Exploring a nanobody interface with a Prevotella YbjN domain protein

The target is a YbjN domain-containing protein from Prevotella: MTNVDLMKEFLSSQGFKYEQDEDNDIFFKYQMRNFIFMGSDNDETFLRLVMPGVFDVTEDNRAGVLEATNAVSVSMKVVKATIVNDNVWLSAELLIDSTPVFDDIIPRVLDILLAAQQEFYKQIN

The starting binder is a nanobody, numbered sequentially along its chain: QVQLQESGGGLVQPGGSLRLSCAASGSRISSPFMGWYRQPPGKQREWVATILSPEIISYADSVKGRFAISRDNAKNTVYLQMNDLKPEDTAVYYCNAFNRDGASWGQGTQVTVSS

Structure prediction before any mutation:
Amino acid sequence: MTNVDLMKEFLSSQGFKYEQDEDNDIFFKYQMRNFIFMGSDNDETFLRLVMPGVFDVTEDNRAGVLEATNAVSVSMKVVKATIVNDNVWLSAELLIDSTPVFDDIIPRVLDILLAAQQEFYKQIN
Amino acid sequence: QVQLQESGGGLVQPGGSLRLSCAASGSRISSPFMGWYRQPPGKQREWVATILSPEIISYADSVKGRFAISRDNAKNTVYLQMNDLKPEDTAVYYCNAFNRDGASWGQGTQVTVSS
């Protein structure tokens, strides 16, 4: 089974509805926040889960946003805070075993991403 | 990357209604996350509504019960039906989509609610 298949099984088992696009990315909401599970095109040892569009970036706030994204990336395990097309994204990227336990991994990663969003908001004031 | 174009804005009296449209074109036009944001005069852009599917819709508290988001996949269009409009709904309304390439935004359509 692919990681996308395992993710769909996990979401279904937890009663979460989701949508899949033509890139095999899985879109869902968790605790009223938007998440994308990125389909692995050519590496099933790699897992990527993101919170898109956490904060709008402008020329006026860019320096402060870069400071805040750096602070989050320094203080949080697993998480990258980056600017993507003038928005902040929070990403969790993991190398995983050939037999990953999604029931254990995914809830922990979701909670880490939610905590990182809270930390980002504290840093941006 | 998806290209988005809003339409349907205008001037309306309090208590009135407008229907906004967001037409998608270009690549990845079937992006699952689509929504509406608005920017009131002199304020930061704020979230209004998101649609993932007909069964997965969310609204900001300030618009619940008055606004309805919907999607016509055959036309690649997302709608925002705005009822019982109030002066505080005055803003530029933006459609957006999120996918693996990032966020895509339209140019916005002005909604003005005044007597």
């Amino acid at each position: 089974m692919t990681n996308v298949d395992l993710m769909k099984e996990f979401l279904s088992s937890q009663g979460f509805k989701y949508e899949q696009d033509e890139d095999n990315d899985i879109f869902f909401k968790y605790q009223m926040r938007n998440f994308i599970f990125m389909g692995s095109d050519n590496d099933e040892t790699f897992l990527r889960l993101v919170m898109p569009g956490v904060f709008d970036v402008t020329e006026d706030n860019r320096a402060g946003v870069l400071e805040a994204t750096n602070a989050v990336s320094v203080s949080m395990k697993v998480v990258k805070a980056t600017i993507v097309n003038d928005n902040v994204w929070l990403s969790a990227e993991l190398l995983i075993d050939s037999t990953p336990v999604f029931d254990d991994i995914i809830p922990r990663v979701l909670d880490i991403l939610l905590a990182a969003q809270q930390e980002f908001y504290k840093q941006i004031n | 990357q998806v290209q988005l174009q809003e339409s349907g804005g205008g001037l309306v009296q309090p208590g009135g209604s407008l229907r906004l449209s967001c037409a998608a074109s270009g690549s990845r036009i079937s992006s699952p996350f689509m929504g509406w944001y608005r920017q009131p005069p002199g304020k930061q852009r704020e979230w209004v509504a998101t649609i993932l599917s007909p069964e997965i819709i969310s609204y900001a508290d300030s618009v619940k019960g008055r606004f309805a988001i919907s999607r016509d996949n055959a036309k690649n269009t997302v709608y925002l039906q705005m009822n019982d409009l109030k002066p505080e709904d005055t803003a530029v309304y933006y459609c957006n989509a999120f996918n693996r390439d990032g966020a895509s935004w339209g140019q916005g359509t002005q909604v003005t609610v005044s007597s």

All complexes here are computed models, and the binding outcomes drawn from them are predictions, not measurements.

What happens when the binder takes F33Y in CDR1 and N99L in CDR3? Predicted binding is far weaker. Originally, F33 nestles among target F27, F28, N34, F35 and I36, while N99 only grazes the target. The variant cannot be placed reliably, so contacts cannot tell us which change is responsible.

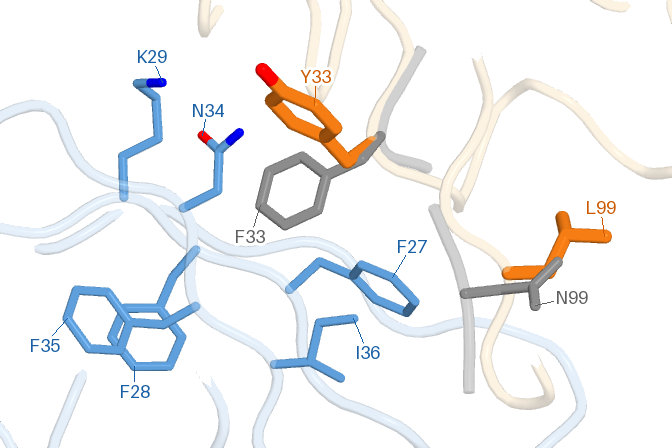
F33Y and N99L laid onto the earlier pose near target F27, F28 and I36, with old side chains gray, new ones orange and target residues blue. Only one of the repeated predictions is pictured each time, with dashes for its possible hydrogen bonds; the text goes by what most predictions agree on, which may be fewer bonds.

What if F33Y comes with S58N in CDR2? The calculation strongly disfavors this pair too, again without a dependable pose. It alters both the aromatic contact and the serine that hydrogen-bonds to target K29. Suspicion falls on the shared tyrosine, although neither variant tests it alone.

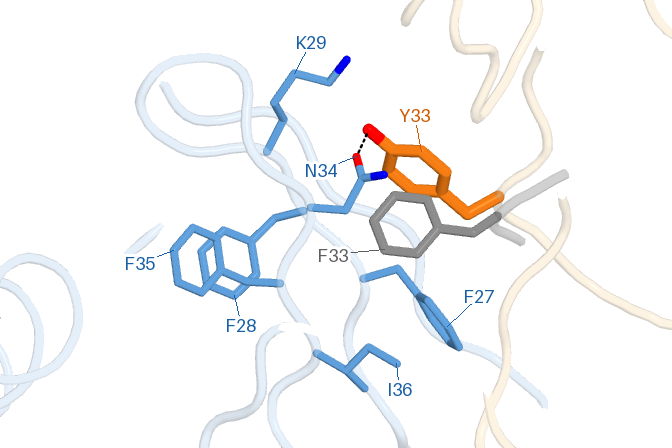
F33Y beside target F27, F28, K29, N34, F35 and I36.

How does the binder fare with S58D and, in CDR3, F98T? Predicted affinity is higher, and this becomes the running best. D58 replaces the hydrogen bond to target K29 with a salt bridge, plausibly a better match for a positive lysine. The smaller T98 still rests against target P52 but gives up the phenylalanine's contact with G53.

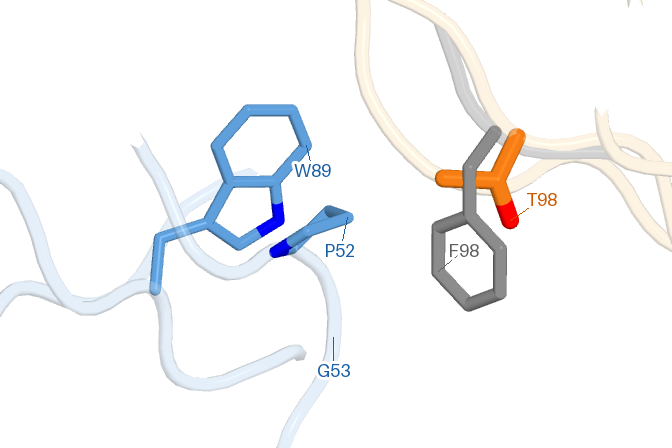
F98T beside target P52, G53 and W89.

Does S53N in CDR2 help when combined with the reversal D58S? The variant is a poorer predicted binder. N53 adds a hydrogen bond to target E19, but S58 drops back from a salt bridge to a hydrogen bond with target K29. The lost charge pair probably matters more than the new polar contact.

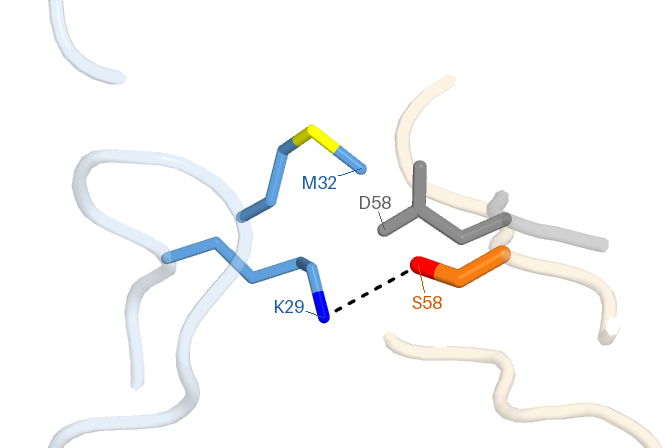
D58S beside target K29 and M32.

What comes of introducing two valines, I56V in CDR2 and A103V in CDR3? Together they are predicted to improve binding, and both are kept. V56 is shorter than isoleucine yet still lies against target K17 and K29. V103 settles against target N87, which alanine hardly reaches. Either a neater fit beside the lysines or the added CDR3 packing could contribute.

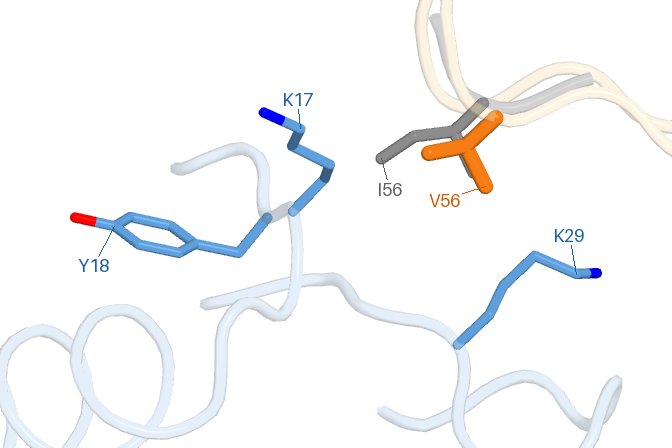
I56V beside target K17, Y18 and K29.

How about L52Y in CDR2 with D101H in CDR3? Predicted affinity is much lower. Binder L52 sits against target E19, F27 and F28. Tyrosine retains these, reaches Y18 and hydrogen-bonds to the backbone of E19 and F27. H101, however, loses the backbone hydrogen bond that D101 makes to target N85. That loss, or the cost of accommodating a larger ring, may outweigh the new contacts.

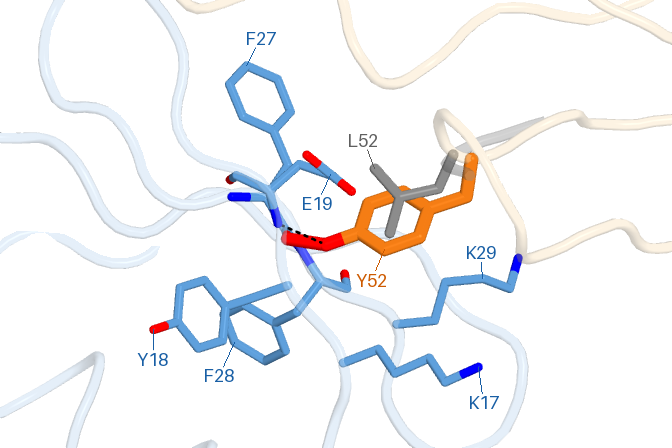
L52Y beside target Y18, E19, F27 and F28.

What do R28A in CDR1 and L52H do together? They are predicted to impair binding severely. Alanine removes the arginine that pairs with target D23 in the starting complex. H52 touches target F27 and K29 but leaves E19 and F28, while binder F33 loses target I36. Both the missing charge and the disturbed hydrophobic packing are plausible causes.

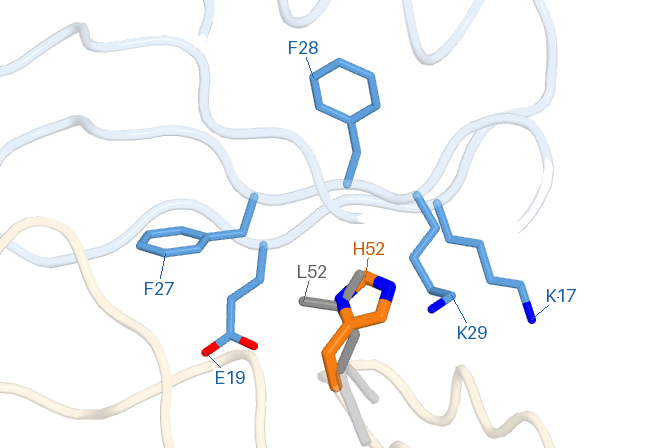
L52H beside target E19, F27, F28 and K29.

Does L52Y behave differently alongside S53N? Predicted binding is weaker than for the running best, though the drop is smaller than with D101H. Y52 now leans on target F28 and K29, away from E19 and F27, and binder V56 loses target K17. N53 again hydrogen-bonds to target E19, apparently without making up for the rearrangement.

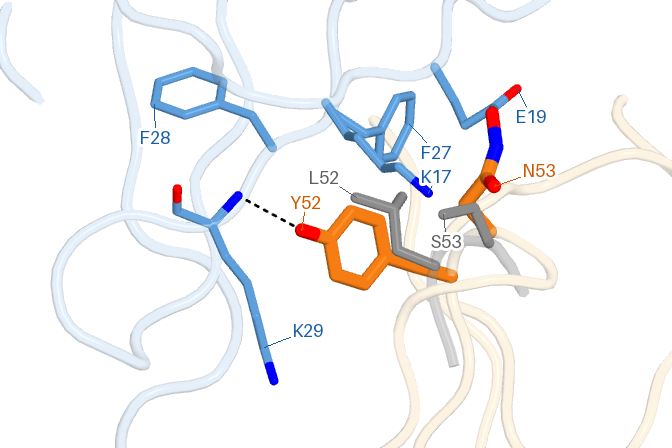
L52Y and S53N beside target E19, F27, F28 and K29.

Where does F33Y lead when paired with G102K in CDR3? This variant is disfavored by the calculation. Y33 hydrogen-bonds to the backbone of target F28 and F35 but no longer packs against F35 or I36, and binder P32 and S53 lose target E19. K102, like glycine, only skims the surface. The hydroxyl may be finding polar partners at the expense of the ring's fit.

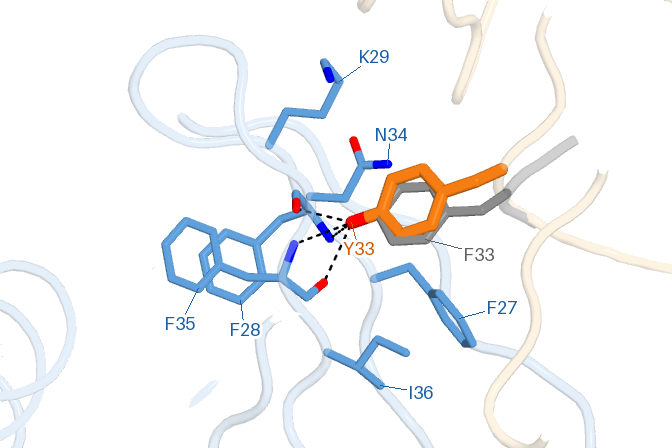
F33Y among target F27, F28, N34, F35 and I36.

What is the effect of two larger hydrophobic residues, through L52F and S53M? Predicted affinity is about the same, so the running best stands. F52 adds target Y18 and K29 to leucine's contacts, and M53 reaches target K17. Meanwhile, binder V56 loses K17 and binder D58 loses its salt bridge to K29. The gains and losses seem to cancel.

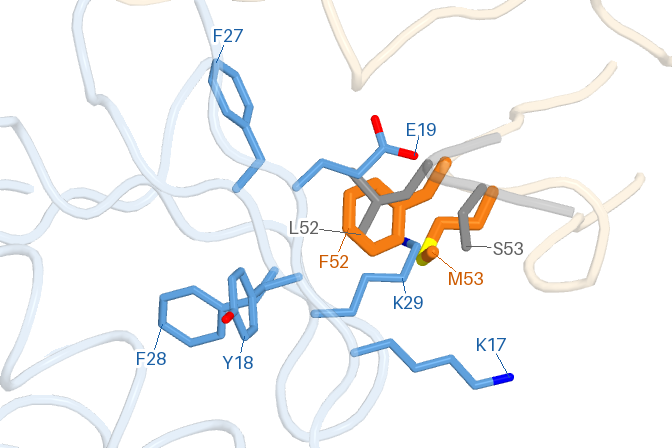
L52F and S53M beside target K17, Y18, E19, F27 and K29.

How does CDR3 respond to N99S and R100K? Predicted binding is stronger, and both changes enter the running best. R100 lies against target D23 and M38 and forms a salt bridge with D25, whereas K100 forms salt bridges with D21, D23 and D25. Lysine's compact charged tip may fit this acidic cluster better. Binder W105 also gains a hydrogen bond to target D56. S99 makes only glancing contact, but an effect on loop shape cannot be excluded.

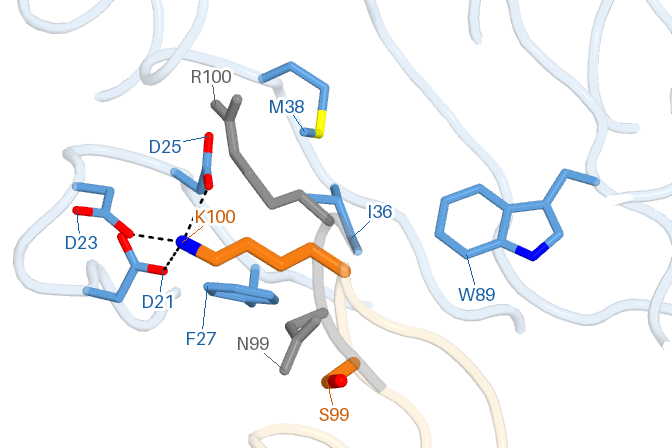
R100K and N99S beside target D21, D23, D25, M38 and W89.

Suppose V56I and D58S now restore the original CDR2: what follows? Predicted affinity is lower. I56 reaches target Y18 as well as K17 and K29, but S58 offers only a hydrogen bond to K29, giving up the salt bridge and the packing against target K29 and M32. This echoes the earlier reversal and suggests that the aspartate is useful.

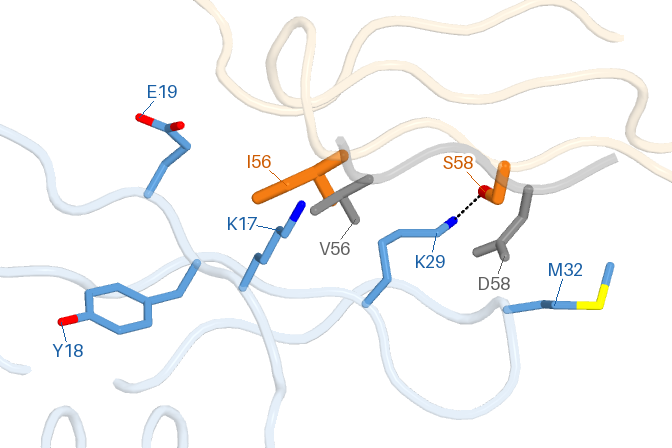
V56I and D58S beside target K17, Y18, K29 and M32.

Do P32N in CDR1 and Y59L in CDR2 alter the picture? Predicted binding is essentially unchanged, and neither is kept. N32 gives up proline's contact with target F27 and finds no lasting partner, while binder residue 59 only brushes target M32 in either form. Neither the proline nor the tyrosine appears essential.

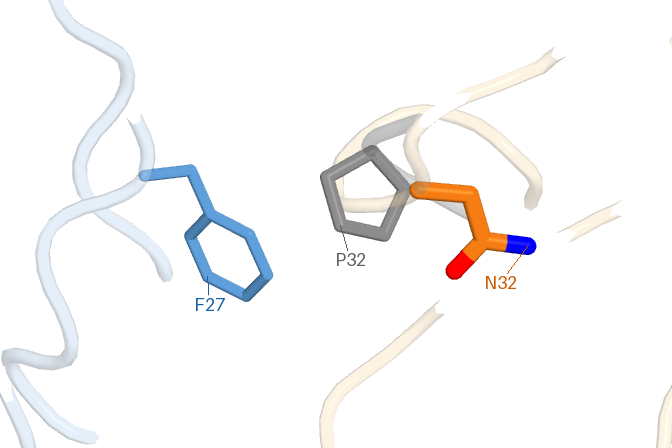
P32N beside target F27.

What about V56I together with V103S? The pair is predicted to impair binding. I56 again adds target Y18, while S103 trades valine's packing against target N87 for a backbone hydrogen bond. Every comparison so far is consistent with a preference for valine at both binder positions, although none separates their contributions.

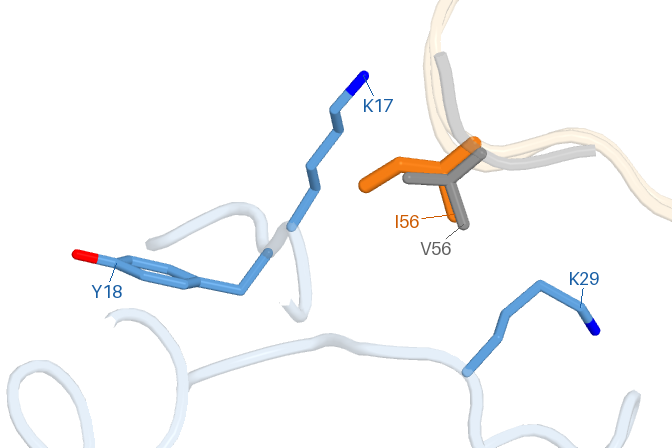
V56I beside target K17, Y18 and K29.

How do the neighboring CDR1 changes S31A and P32M turn out? They are favored by the calculation and carried forward. Contact with target F27 shifts along the binder loop: A31 rests on the ring, where serine has no stable contact, and the new methionine has no consistent partner. Binder F33 also gains target K29. Since the P32N variant removes proline without benefit, alanine's packing is an attractive explanation, but an unproven one.

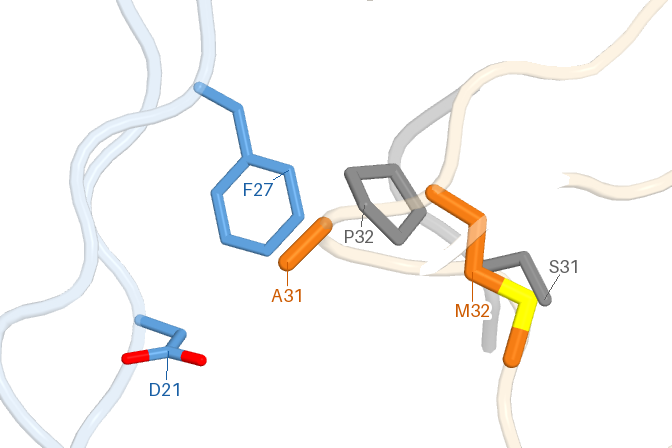
S31A and P32M near target D21 and F27, with the old binder laid onto the new pose.

Can methionine serve at two contact positions, through F33M and D58M? The result is a far poorer predicted binder. M33 keeps target F27, F28 and N34 but loses K29, F35 and I36. M58 lies against target K17 and K29 with no charge to pair with them. Flexible, neutral chains seem to replace neither the broad ring nor the acid, though the damage cannot be apportioned.

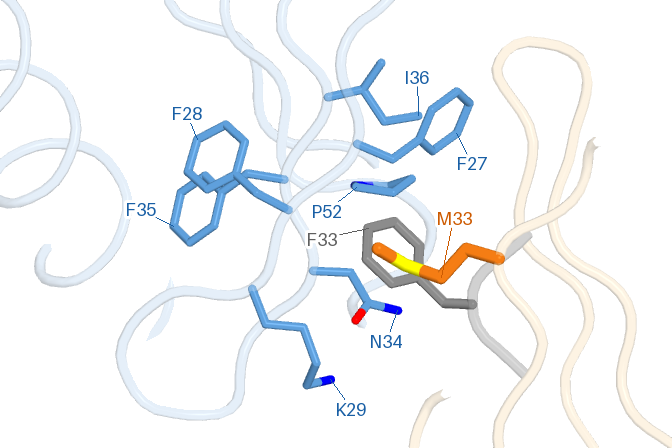
F33M beside target F27, F28, N34, F35 and I36.

What if CDR2 takes L52D and S53A? Predicted binding is weaker. D52 abandons leucine's partners, target E19, F27 and F28, for a salt bridge to K29 and a hydrogen bond to N34. A53 shifts from target E19 to F27. Elsewhere, binder F33 loses target F28 and K29, and framework R45 loses its salt bridge to target D56. The new charge pair apparently comes at the price of the wider fit.

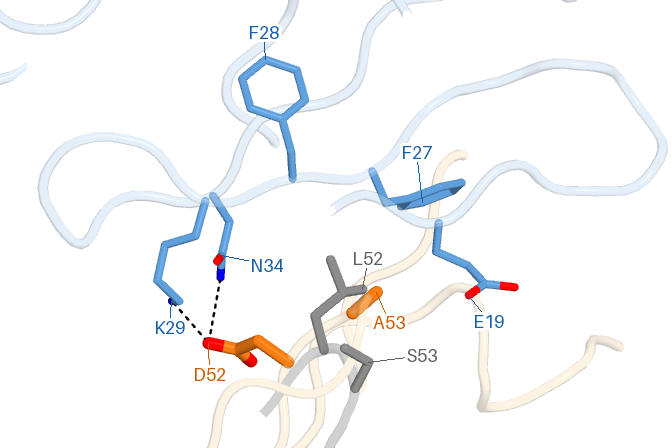
L52D and S53A beside target E19, F27, K29 and N34.

How do the aromatic changes S53Y and T98F fare? The calculation strongly disfavors them and yields no trustworthy pose. In the running best, S53 meets target E19 and T98 meets target P52. Crowding is conceivable, but the starting design accommodates F98 and another variant tolerates M53, so the cause remains uncertain.

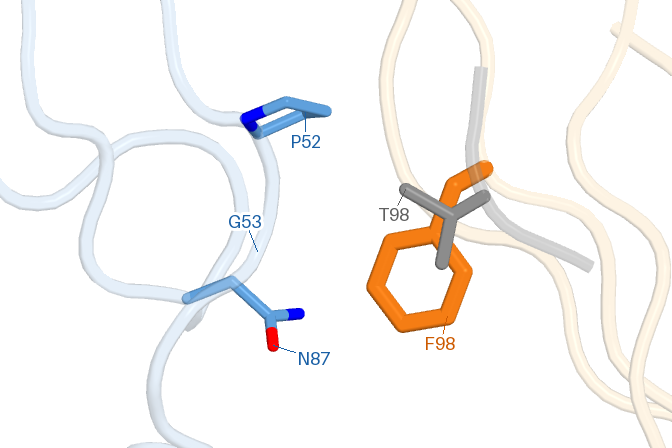
T98F beside target P52, G53 and N87.

The best design overall carries S31A, P32M, I56V, S58D, F98T, N99S, R100K and A103V. Its modeled interface is confident, and its predicted binding is far stronger than that of the start.

Its sequence is: QVQLQESGGGLVQPGGSLRLSCAASGSRISAMFMGWYRQPPGKQREWVATILSPEVIDYADSVKGRFAISRDNAKNTVYLQMNDLKPEDTAVYYCNATSKDGVSWGQGTQVTVSS

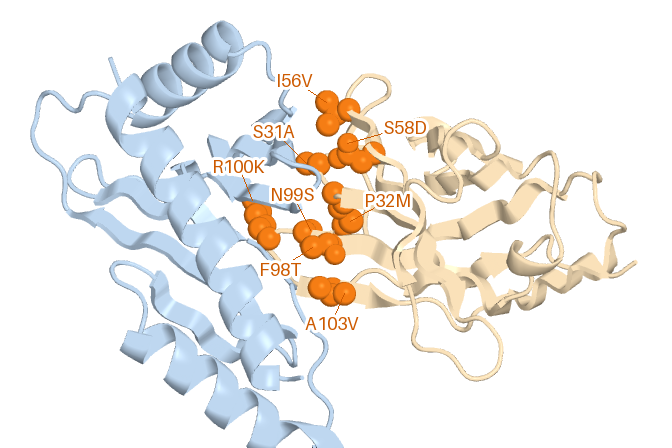
The whole final complex, with the target pale blue, the binder pale orange and side chains that differ from the start as orange spheres.

For this target, the predictions favor a hydrophobic center flanked by complementary charges, with the caution that every change is tested as part of a pair. The center is binder F33, spread over target F27, F28 and N34 through I36, supported by a small alanine at binder position 31 and a nonpolar residue such as leucine at 52. Around it, the favored binder has aspartate at 58 for target K29 and lysine at 100 for target D21, D23 and D25, while framework R45 and W105 engage target D56. Compact side chains complete the fit: V56 against target K17 and K29, T98 against P52, and V103 against N87.

The predictions argue against tyrosine or methionine at binder position 33, tyrosine, histidine or aspartate at 52, and removing the acid at 58. They also suggest avoiding new hydrogen bonds that cost established packing or a salt bridge.